Side-chain preferences at an antibody interface with a helix-turn-helix protein

The surface that the binder covered on its target, a helix-turn-helix domain-containing protein, ran from an arginine-rich helical face, across a short loop, to neighbouring strands and the C-terminal tail. The binder was an antibody Fv, with its heavy chain over the helices and tail and its light chain over the loop and strands. All structures and effects on binding described here were computed, and are best read as plausible estimates, since none was measured.

Target sequence: MNAAPLSSPRLQRVLALLRDGRPHTTRDIVRRARVMAVNACVAELRVHGAVIHCRARRVNGARRYYYTMLKEPKDG

Starting Fv: VH: QVQLVQSGAEVKKPGASVKVSCKASGYRFTRYTIHWVRQAPGQGLEWMGRIIPAFDETKYAPRLQDRVTMTRDTSTSTVYMELSSLRSEDTAVYYCARNFGAENTYWGQGTTVTVSS VL: DVVMTQSPLSLPVTLGQPASISCKSSQSLRVIENYYALNWFQQRPGQSPRRLIYWASDQSSGVPDRFSGSGSGTDFTLKISRVEAEDVGVYYCMQLLEDDYTFGQGTRLEIK

Folding the sequences together gives this model.
Amino acid sequence: MNAAPLSSPRLQRVLALLRDGRPHTTRDIVRRARVMAVNACVAELRVHGAVIHCRARRVNGARRYYYTMLKEPKDG
Amino acid sequence: QVQLVQSGAEVKKPGASVKVSCKASGYRFTRYTIHWVRQAPGQGLEWMGRIIPAFDETKYAPRLQDRVTMTRDTSTSTVYMELSSLRSEDTAVYYCARNFGAENTYWGQGTTVTVSS
Amino acid sequence: DVVMTQSPLSLPVTLGQPASISCKSSQSLRVIENYYALNWFQQRPGQSPRRLIYWASDQSSGVPDRFSGSGSGTDFTLKISRVEAEDVGVYYCMQLLEDDYTFGQGTRLEIK
Repeated sequence: MNAAPLSSPRLQRVLALLRDGRPHTTRDIVRRARVMAVNACVAELRVHGAVIHCRARRVNGARRYYYTMLKEPKDG
Repeated sequence: QVQLVQSGAEVKKPGASVKVSCKASGYRFTRYTIHWVRQAPGQGLEWMGRIIPAFDETKYAPRLQDRVTMTRDTSTSTVYMELSSLRSEDTAVYYCARNFGAENTYWGQGTTVTVSS
Repeated sequence: DVVMTQSPLSLPVTLGQPASISCKSSQSLRVIENYYALNWFQQRPGQSPRRLIYWASDQSSGVPDRFSGSGSGTDFTLKISRVEAEDVGVYYCMQLLEDDYTFGQGTRLEIK
């Protein structure tokens, strides 16, 4: 899989949000980091060495996905 | 190397405002959140709030929400914390700190603000 | 609001002996299995704080191996295996699960 450079503005926005180490929902990432495809951004960050855990939880009967960055990507 | 260099000590009267600066260097300014933490004499650490420079997004401690404003200037890699309606209880050392997540945390040297009549 | 409670608040220790500081949170700090949103900071006299431990148990770069963190859920411990003179200072735990970051009261470590 080819990933955009880590310096890509959209990857940097997602990283700036996730690196606080707190869990973030897909909707939170879309809204605050202003990205359209969270899964693609996360996959690209993983190619750069980030460890990002995705966990499903049921909230008000709907399944929601939470992303938590456990390890930073390599600065490249 | 990462550095956070804060503005100098301030002496203020009750009711005035203070604006403390924190200039970042040695990393890409918009990549990390900056927190403000204060410490009254002989007391513990109190989180005041944070700004995410990439988004110009702030969140403040509820106790201070009505009196604190945080801003940033990306062209100078500087964050500012302004506290208004100062009281003697606001006498403290004010710190900026980069990032409380997995990456290392770096702290500024502290800025002493003294509020006295 | 997540309340962080440290004990003891004052900790006199003999040089070379172990020290242990407790931190309890009013809510679980679990992010995912075995990852807890808890940091430990050291503040030496007259200095800015520095981070010792993150994720409750991961040692920050440049921190001596004698510092270790453990715990889960709401109960966390910072241990110093053999106290040295340079360890004098105040130690704070801090939660970062909620976006309003709260510190414990601090534990003042002194050599007796």

Binder residues carry the prefix H: or L: for the heavy or light chain, and residues without a prefix belong to the target. Numbering is sequential along each chain and follows no antibody scheme. Each candidate was compared with the parent sequence, the best design at that point.

The first mutation, H:Glu103Arg, reversed a charge in CDR-H3, where the glutamate had rested against the similarly charged Glu72. After this mutation, the binder was predicted to hold the target more tightly than the parent sequence did. The arginine formed salt bridges with Glu72 and Asp75 and a hydrogen bond to the Pro73 backbone. Matching the acidic tail probably outweighed the cost of approaching Arg19. Elsewhere, L:Asp99 gained a salt bridge with Arg22, while L:Leu97 lost its backbone hydrogen bond to that residue. The mutation was carried forward.

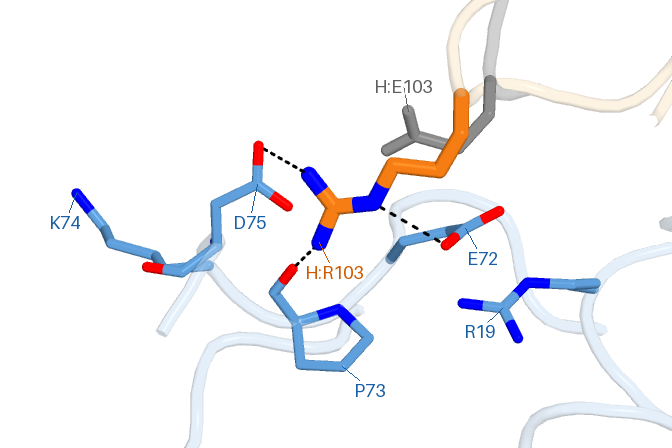
H:Glu103Arg, with the old side chain in gray, the new one in orange, and target residues including Arg19, Glu72, Pro73 and Asp75 in blue. These views use one predicted model apiece and draw its polar contacts as dashes; the text follows the consensus of the predictions, so the two can differ.

H:Arg31Tyr replaced a CDR-H1 arginine that lay against Gln12, hydrogen bonded to it, and made a backbone hydrogen bond to Arg19. Once the change was made, the modelled interaction was undermined. Tyrosine kept the packing and the backbone bond but lost the hydrogen bond to Gln12, perhaps because its rigid ring could not place the hydroxyl suitably.

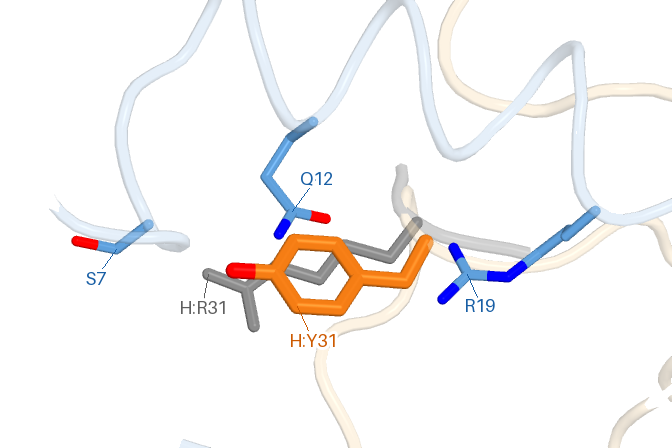
H:Arg31Tyr beside Ser7, Gln12 and Arg19 of the target.

In CDR-H2, H:Glu57Phe put an aromatic ring in place of a glutamate that formed a salt bridge with Arg32. This variant was expected to bind less tightly than the parent sequence. The ring settled against Leu17 and Arg32, L:Tyr101 reached Arg22, and H:Arg50 no longer sat near the like charge of Arg32. These gains apparently did not repay the loss of the charge pair.

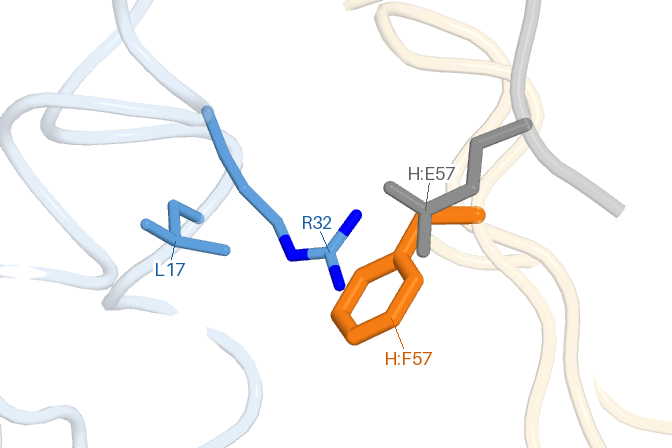
H:Glu57Phe with target residues Leu17 and Arg32.

L:Val31Glu introduced an acid into CDR-L1, where the valine had leaned on Pro23. After the substitution, the binder's predicted hold was far looser than that of the parent sequence. The complex could not be modelled reliably, so the new contacts were unknown, although forcing a carboxylate against a nonpolar ring would plausibly be costly.

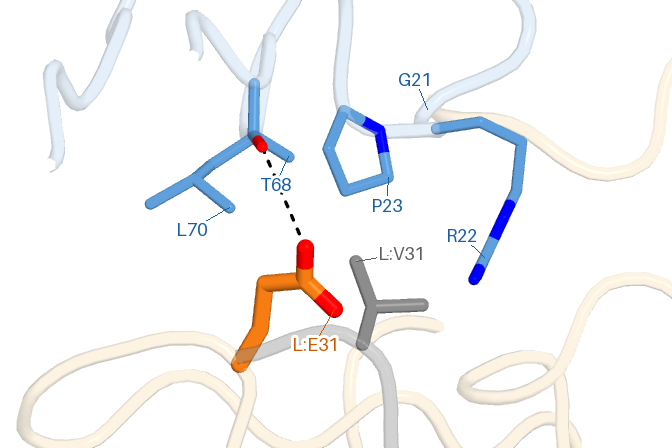
L:Val31Glu near the target's Gly21, Arg22, Pro23, Thr68 and Leu70.

H:Arg31Ser shortened the residue that touched Gln12 and Arg19. With serine in place, the computed interaction was preserved at about the level of the parent sequence, which was retained. Serine gave up the packing on Gln12 but kept the hydrogen bonds to Gln12 and Arg19, while H:Arg103 lost its bond to Pro73. Neither length nor positive charge therefore seemed essential here.

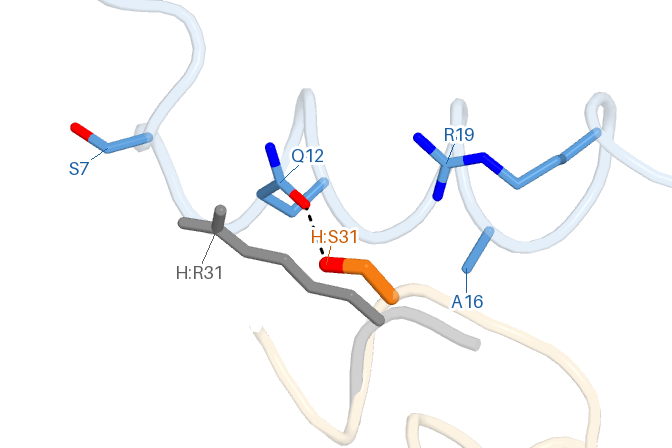
H:Arg31Ser among target residues Ser7, Gln12, Ala16 and Arg19.

L:Tyr35Val exchanged a CDR-L1 ring that lay on Leu70 for a small branched side chain. The candidate was predicted to bind far less tightly than the parent sequence. No dependable binding arrangement emerged, but valine was probably too short to cover the leucine as tyrosine had.

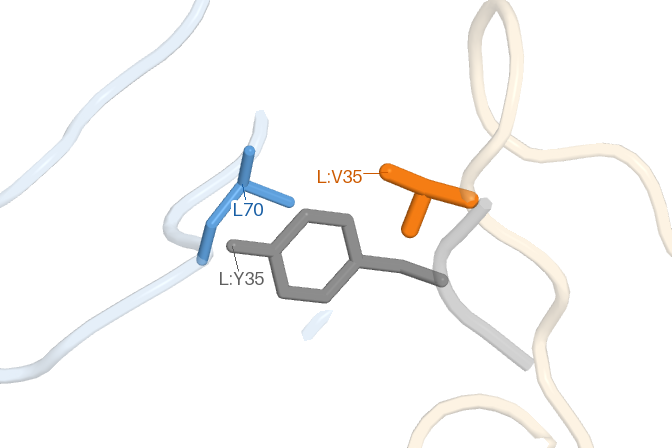
L:Tyr35Val and the target's Leu70.

H:Ala54Leu enlarged a CDR-H2 residue that had made no consistent contact with the target. After this mutation, the binder was expected to hold on far more tightly than the parent sequence did. Leucine reached Arg13 and packed against it. An arginine offers a hydrocarbon stalk as well as a charged tip, and the larger side chain probably filled a gap beside that stalk. H:Leu54 joined H:Arg103 in the parent sequence.

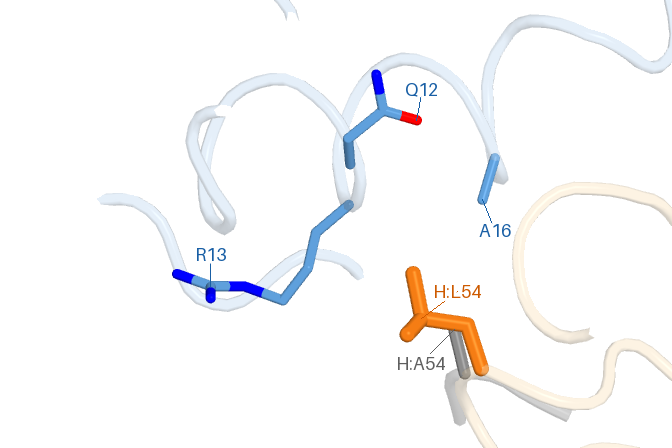
H:Ala54Leu facing Gln12, Arg13 and Ala16 of the target.

At the adjacent position, H:Phe55Asn replaced a ring nestled among Arg13, Leu17 and Ala33. Once the exchange was made, the predicted interaction was severely undermined. The binder could no longer be placed with confidence, and a small polar amide was presumably a poor substitute on this largely nonpolar patch.

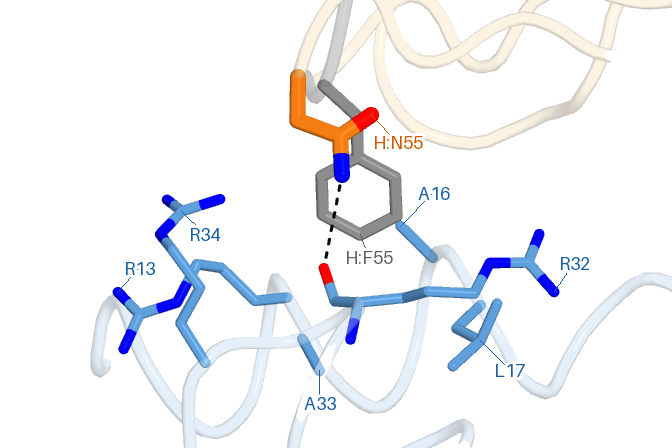
H:Phe55Asn with target residues including Arg13, Leu17, Arg32 and Ala33.

H:Leu54Gln placed an amide where the leucine met Arg13. This variant bound far less tightly than the parent sequence in the prediction. Glutamine still touched Arg13 and also reached Ala16, so simple loss of contact was not the cause. More likely, its polar end was partly withdrawn from water without gaining a hydrogen bond in return.

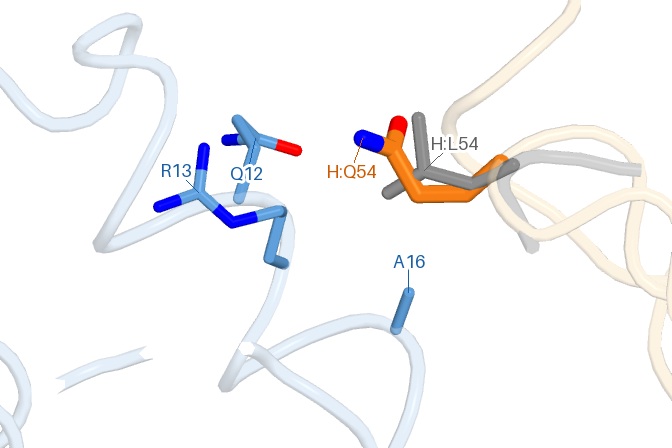
H:Leu54Gln alongside target residues Gln12, Arg13 and Ala16.

H:Leu54Ile moved the branch point of the same side chain against Arg13. After this change, the modelled binder held on about as tightly as the parent sequence, and leucine was kept. Isoleucine lay against both Gln12 and Arg13. Together with the alanine and glutamine results, this suggested that nonpolar bulk mattered more than exact shape.

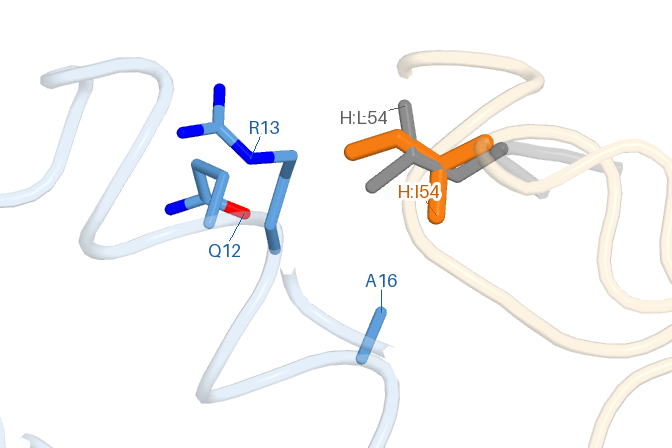
H:Leu54Ile next to the target's Gln12, Arg13 and Ala16.

L:Val31Thr swapped a methyl group for a hydroxyl on a valine that now touched Pro23 and Thr68. Once it was made, the computed interaction was weakened. Threonine stayed on Pro23 but lost Thr68, which L:Ile32 contacted instead. Since valine and threonine are nearly the same shape, the added polarity was the likely cause.

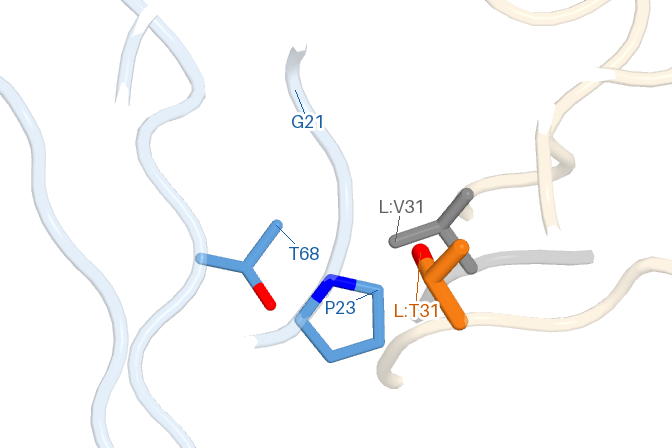
L:Val31Thr with Gly21, Pro23 and Thr68 of the target.

L:Val31Ile added a carbon to the same valine beside Pro23 and Thr68. The variant was predicted to bind about as tightly as the parent sequence and was not adopted. Isoleucine kept the same partners, which suggested that the site had room for a slightly larger hydrocarbon but gained nothing from it.

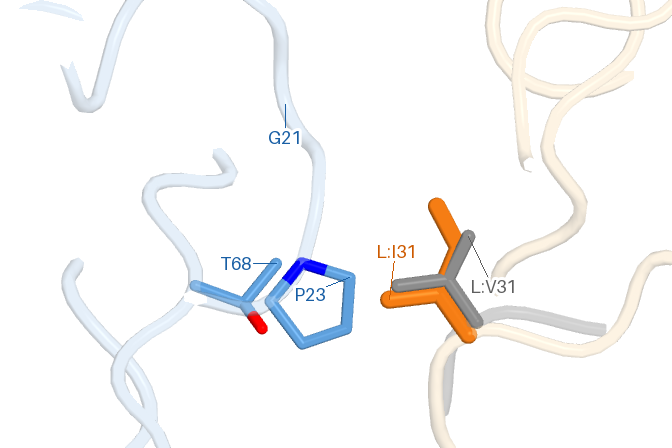
L:Val31Ile beside target residues Gly21, Pro23 and Thr68.

H:Phe55Trp enlarged the aromatic group lying on Arg13, Leu17 and Ala33. After the mutation, the binder was expected to hold the target far more loosely than the parent sequence did. Tryptophan kept Arg13 and Leu17 but traded Ala33 for Arg32, and L:Val31 came away from Pro23. The indole may have been too large to seat properly, shifting the Fv enough to disturb the light chain.

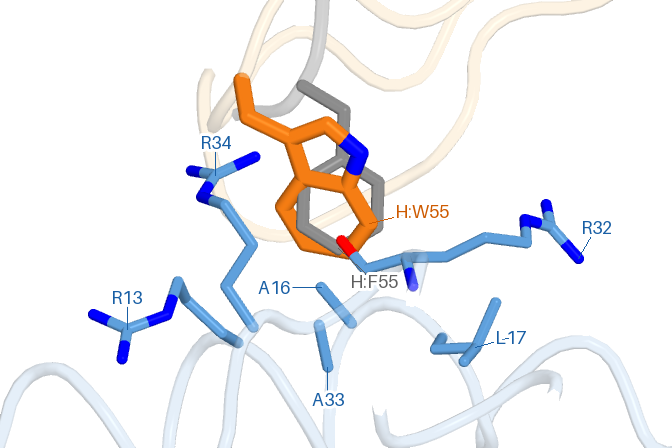
H:Phe55Trp amid target residues including Arg13, Leu17, Arg32 and Ala33.

In CDR-L3, L:Asp99Thr neutralised an aspartate that rested against Arg22 and formed a salt bridge with it. With this mutation made, the predicted interaction was undermined. Threonine remained in contact with Arg22 but could not pair with its charge, which pointed to the salt bridge as the useful part of the contact.

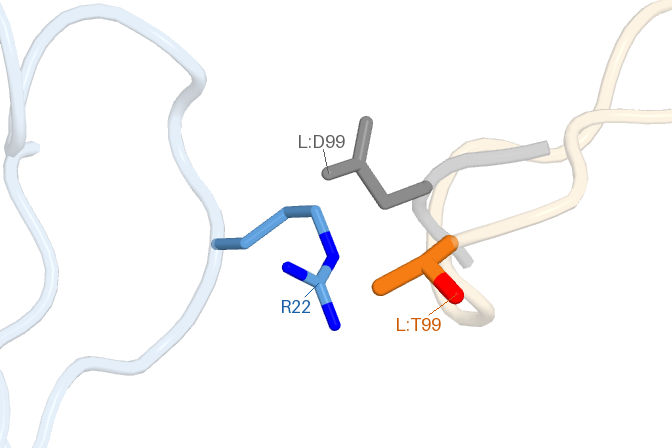
L:Asp99Thr and the target's Arg22.

L:Val31Asn brought an amide to the position that packed against Pro23 and Thr68. This candidate was computed to bind less tightly than the parent sequence. Asparagine abandoned that packing for a hydrogen bond to the Gly21 backbone, while L:Ile32 picked up Thr68 and L:Trp55 lost Leu70. The new bond seemed to be worth less than the nonpolar contact, in keeping with the other polar replacements here.

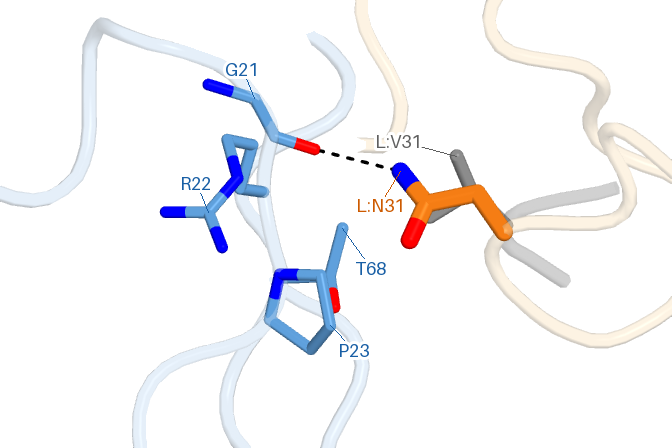
L:Val31Asn near Gly21, Arg22, Pro23 and Thr68 of the target.

L:Leu96Glu placed a charge at a CDR-L3 position that only grazed Arg22. After the substitution, the modelled hold on the target was far looser than in the parent sequence. Glutamate also did little more than brush Arg22, and H:Arg103 lost its packing on Glu72 and its hydrogen bond to Pro73. The local contacts did not explain so large an effect, though the acid may have unsettled the packing between the antibody's own loops.

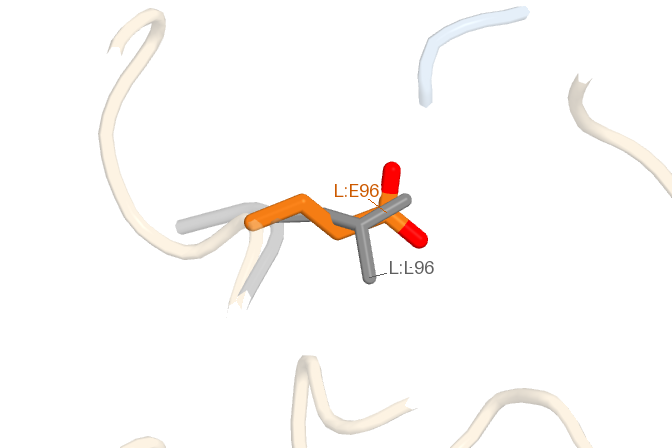
L:Leu96Glu, with no target residue near enough to be drawn.

H:Arg31His altered the arginine that contacted Gln12 and Arg19 and, in this parent sequence, also hydrogen bonded to the Gly76 backbone. Once histidine was introduced, the predicted interaction was greatly weakened. The contacts with Gln12 and Arg19 survived, but the bond to Gly76 did not. That loss was an incomplete explanation, because serine had been tolerated without it in an earlier parent sequence. As with tyrosine, a ring may have fitted poorly.

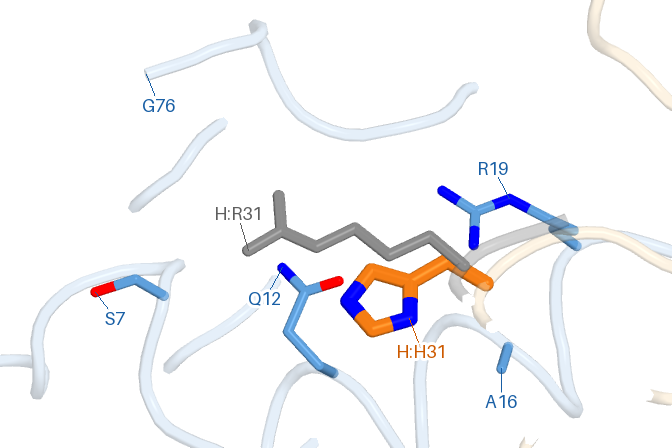
H:Arg31His with target residues including Gln12, Arg19 and Gly76.

L:Ala37Leu extended a CDR-L1 residue that had lacked any lasting contact with the target. The variant was predicted to bind more tightly than the parent sequence. Leucine packed against Gly21 and Arg22, and nearby L:Tyr35 gained a hydrogen bond to the Gly21 backbone and a contact with Thr68, although L:Trp55 lost Leu70. The added bulk probably filled a space beside the target loop and helped to seat the tyrosine. The mutation was kept.

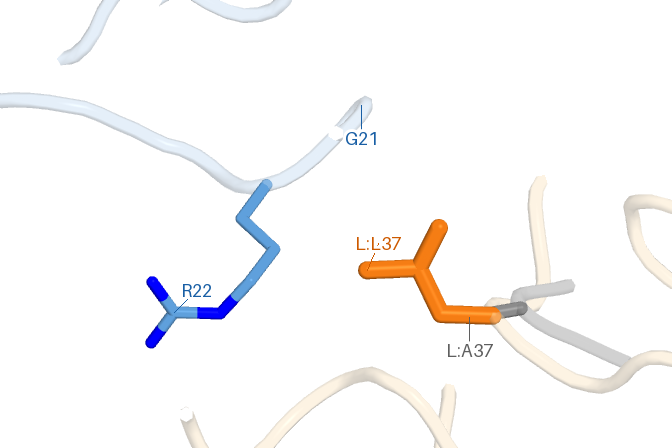
L:Ala37Leu beside the target's Gly21 and Arg22.

The best design overall combined H:Glu103Arg, H:Ala54Leu and L:Ala37Leu. Its interface was modelled with confidence, and it was predicted to bind far more tightly than the starting Fv.

Final Fv: VH: QVQLVQSGAEVKKPGASVKVSCKASGYRFTRYTIHWVRQAPGQGLEWMGRIIPLFDETKYAPRLQDRVTMTRDTSTSTVYMELSSLRSEDTAVYYCARNFGARNTYWGQGTTVTVSS VL: DVVMTQSPLSLPVTLGQPASISCKSSQSLRVIENYYLLNWFQQRPGQSPRRLIYWASDQSSGVPDRFSGSGSGTDFTLKISRVEAEDVGVYYCMQLLEDDYTFGQGTRLEIK

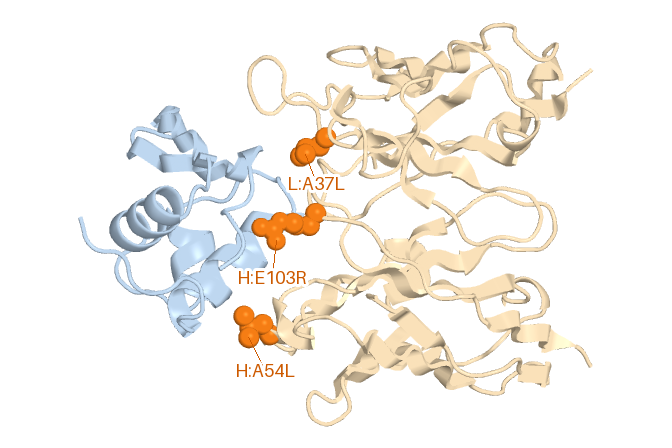
The whole final complex, with the target in pale blue, the binder in pale orange, and the side chains that differ from the start as orange spheres.

Against this target, the predictions favored well-fitted nonpolar side chains supported by complementary charges. On the helical face, this meant leucine or isoleucine at H:54 against Arg13, and phenylalanine at H:55 over Leu17 and Ala33. On the loop and strands, it meant valine or isoleucine at L:31 against Pro23 and Thr68, tyrosine at L:35 over Leu70, and leucine at L:37 beside Gly21 and Arg22. The preferred charge depended on the locality, with arginine at H:103 for the acidic tail, and acids at H:57 and L:99 for Arg32 and Arg22 respectively. At H:31, either arginine or serine served as a hydrogen-bonding partner for Gln12.

The predictions disfavored polar side chains at H:54, H:55 and L:31, an acid in place of L:Leu96, the rings tried at H:31, and the removal of the acids paired with target arginines. Size also needed to suit the site, since enlarging the alanines at H:54 and L:37 improved predicted binding, whereas enlarging H:Phe55 or shrinking L:Tyr35, both already resting on the target, sharply reduced it.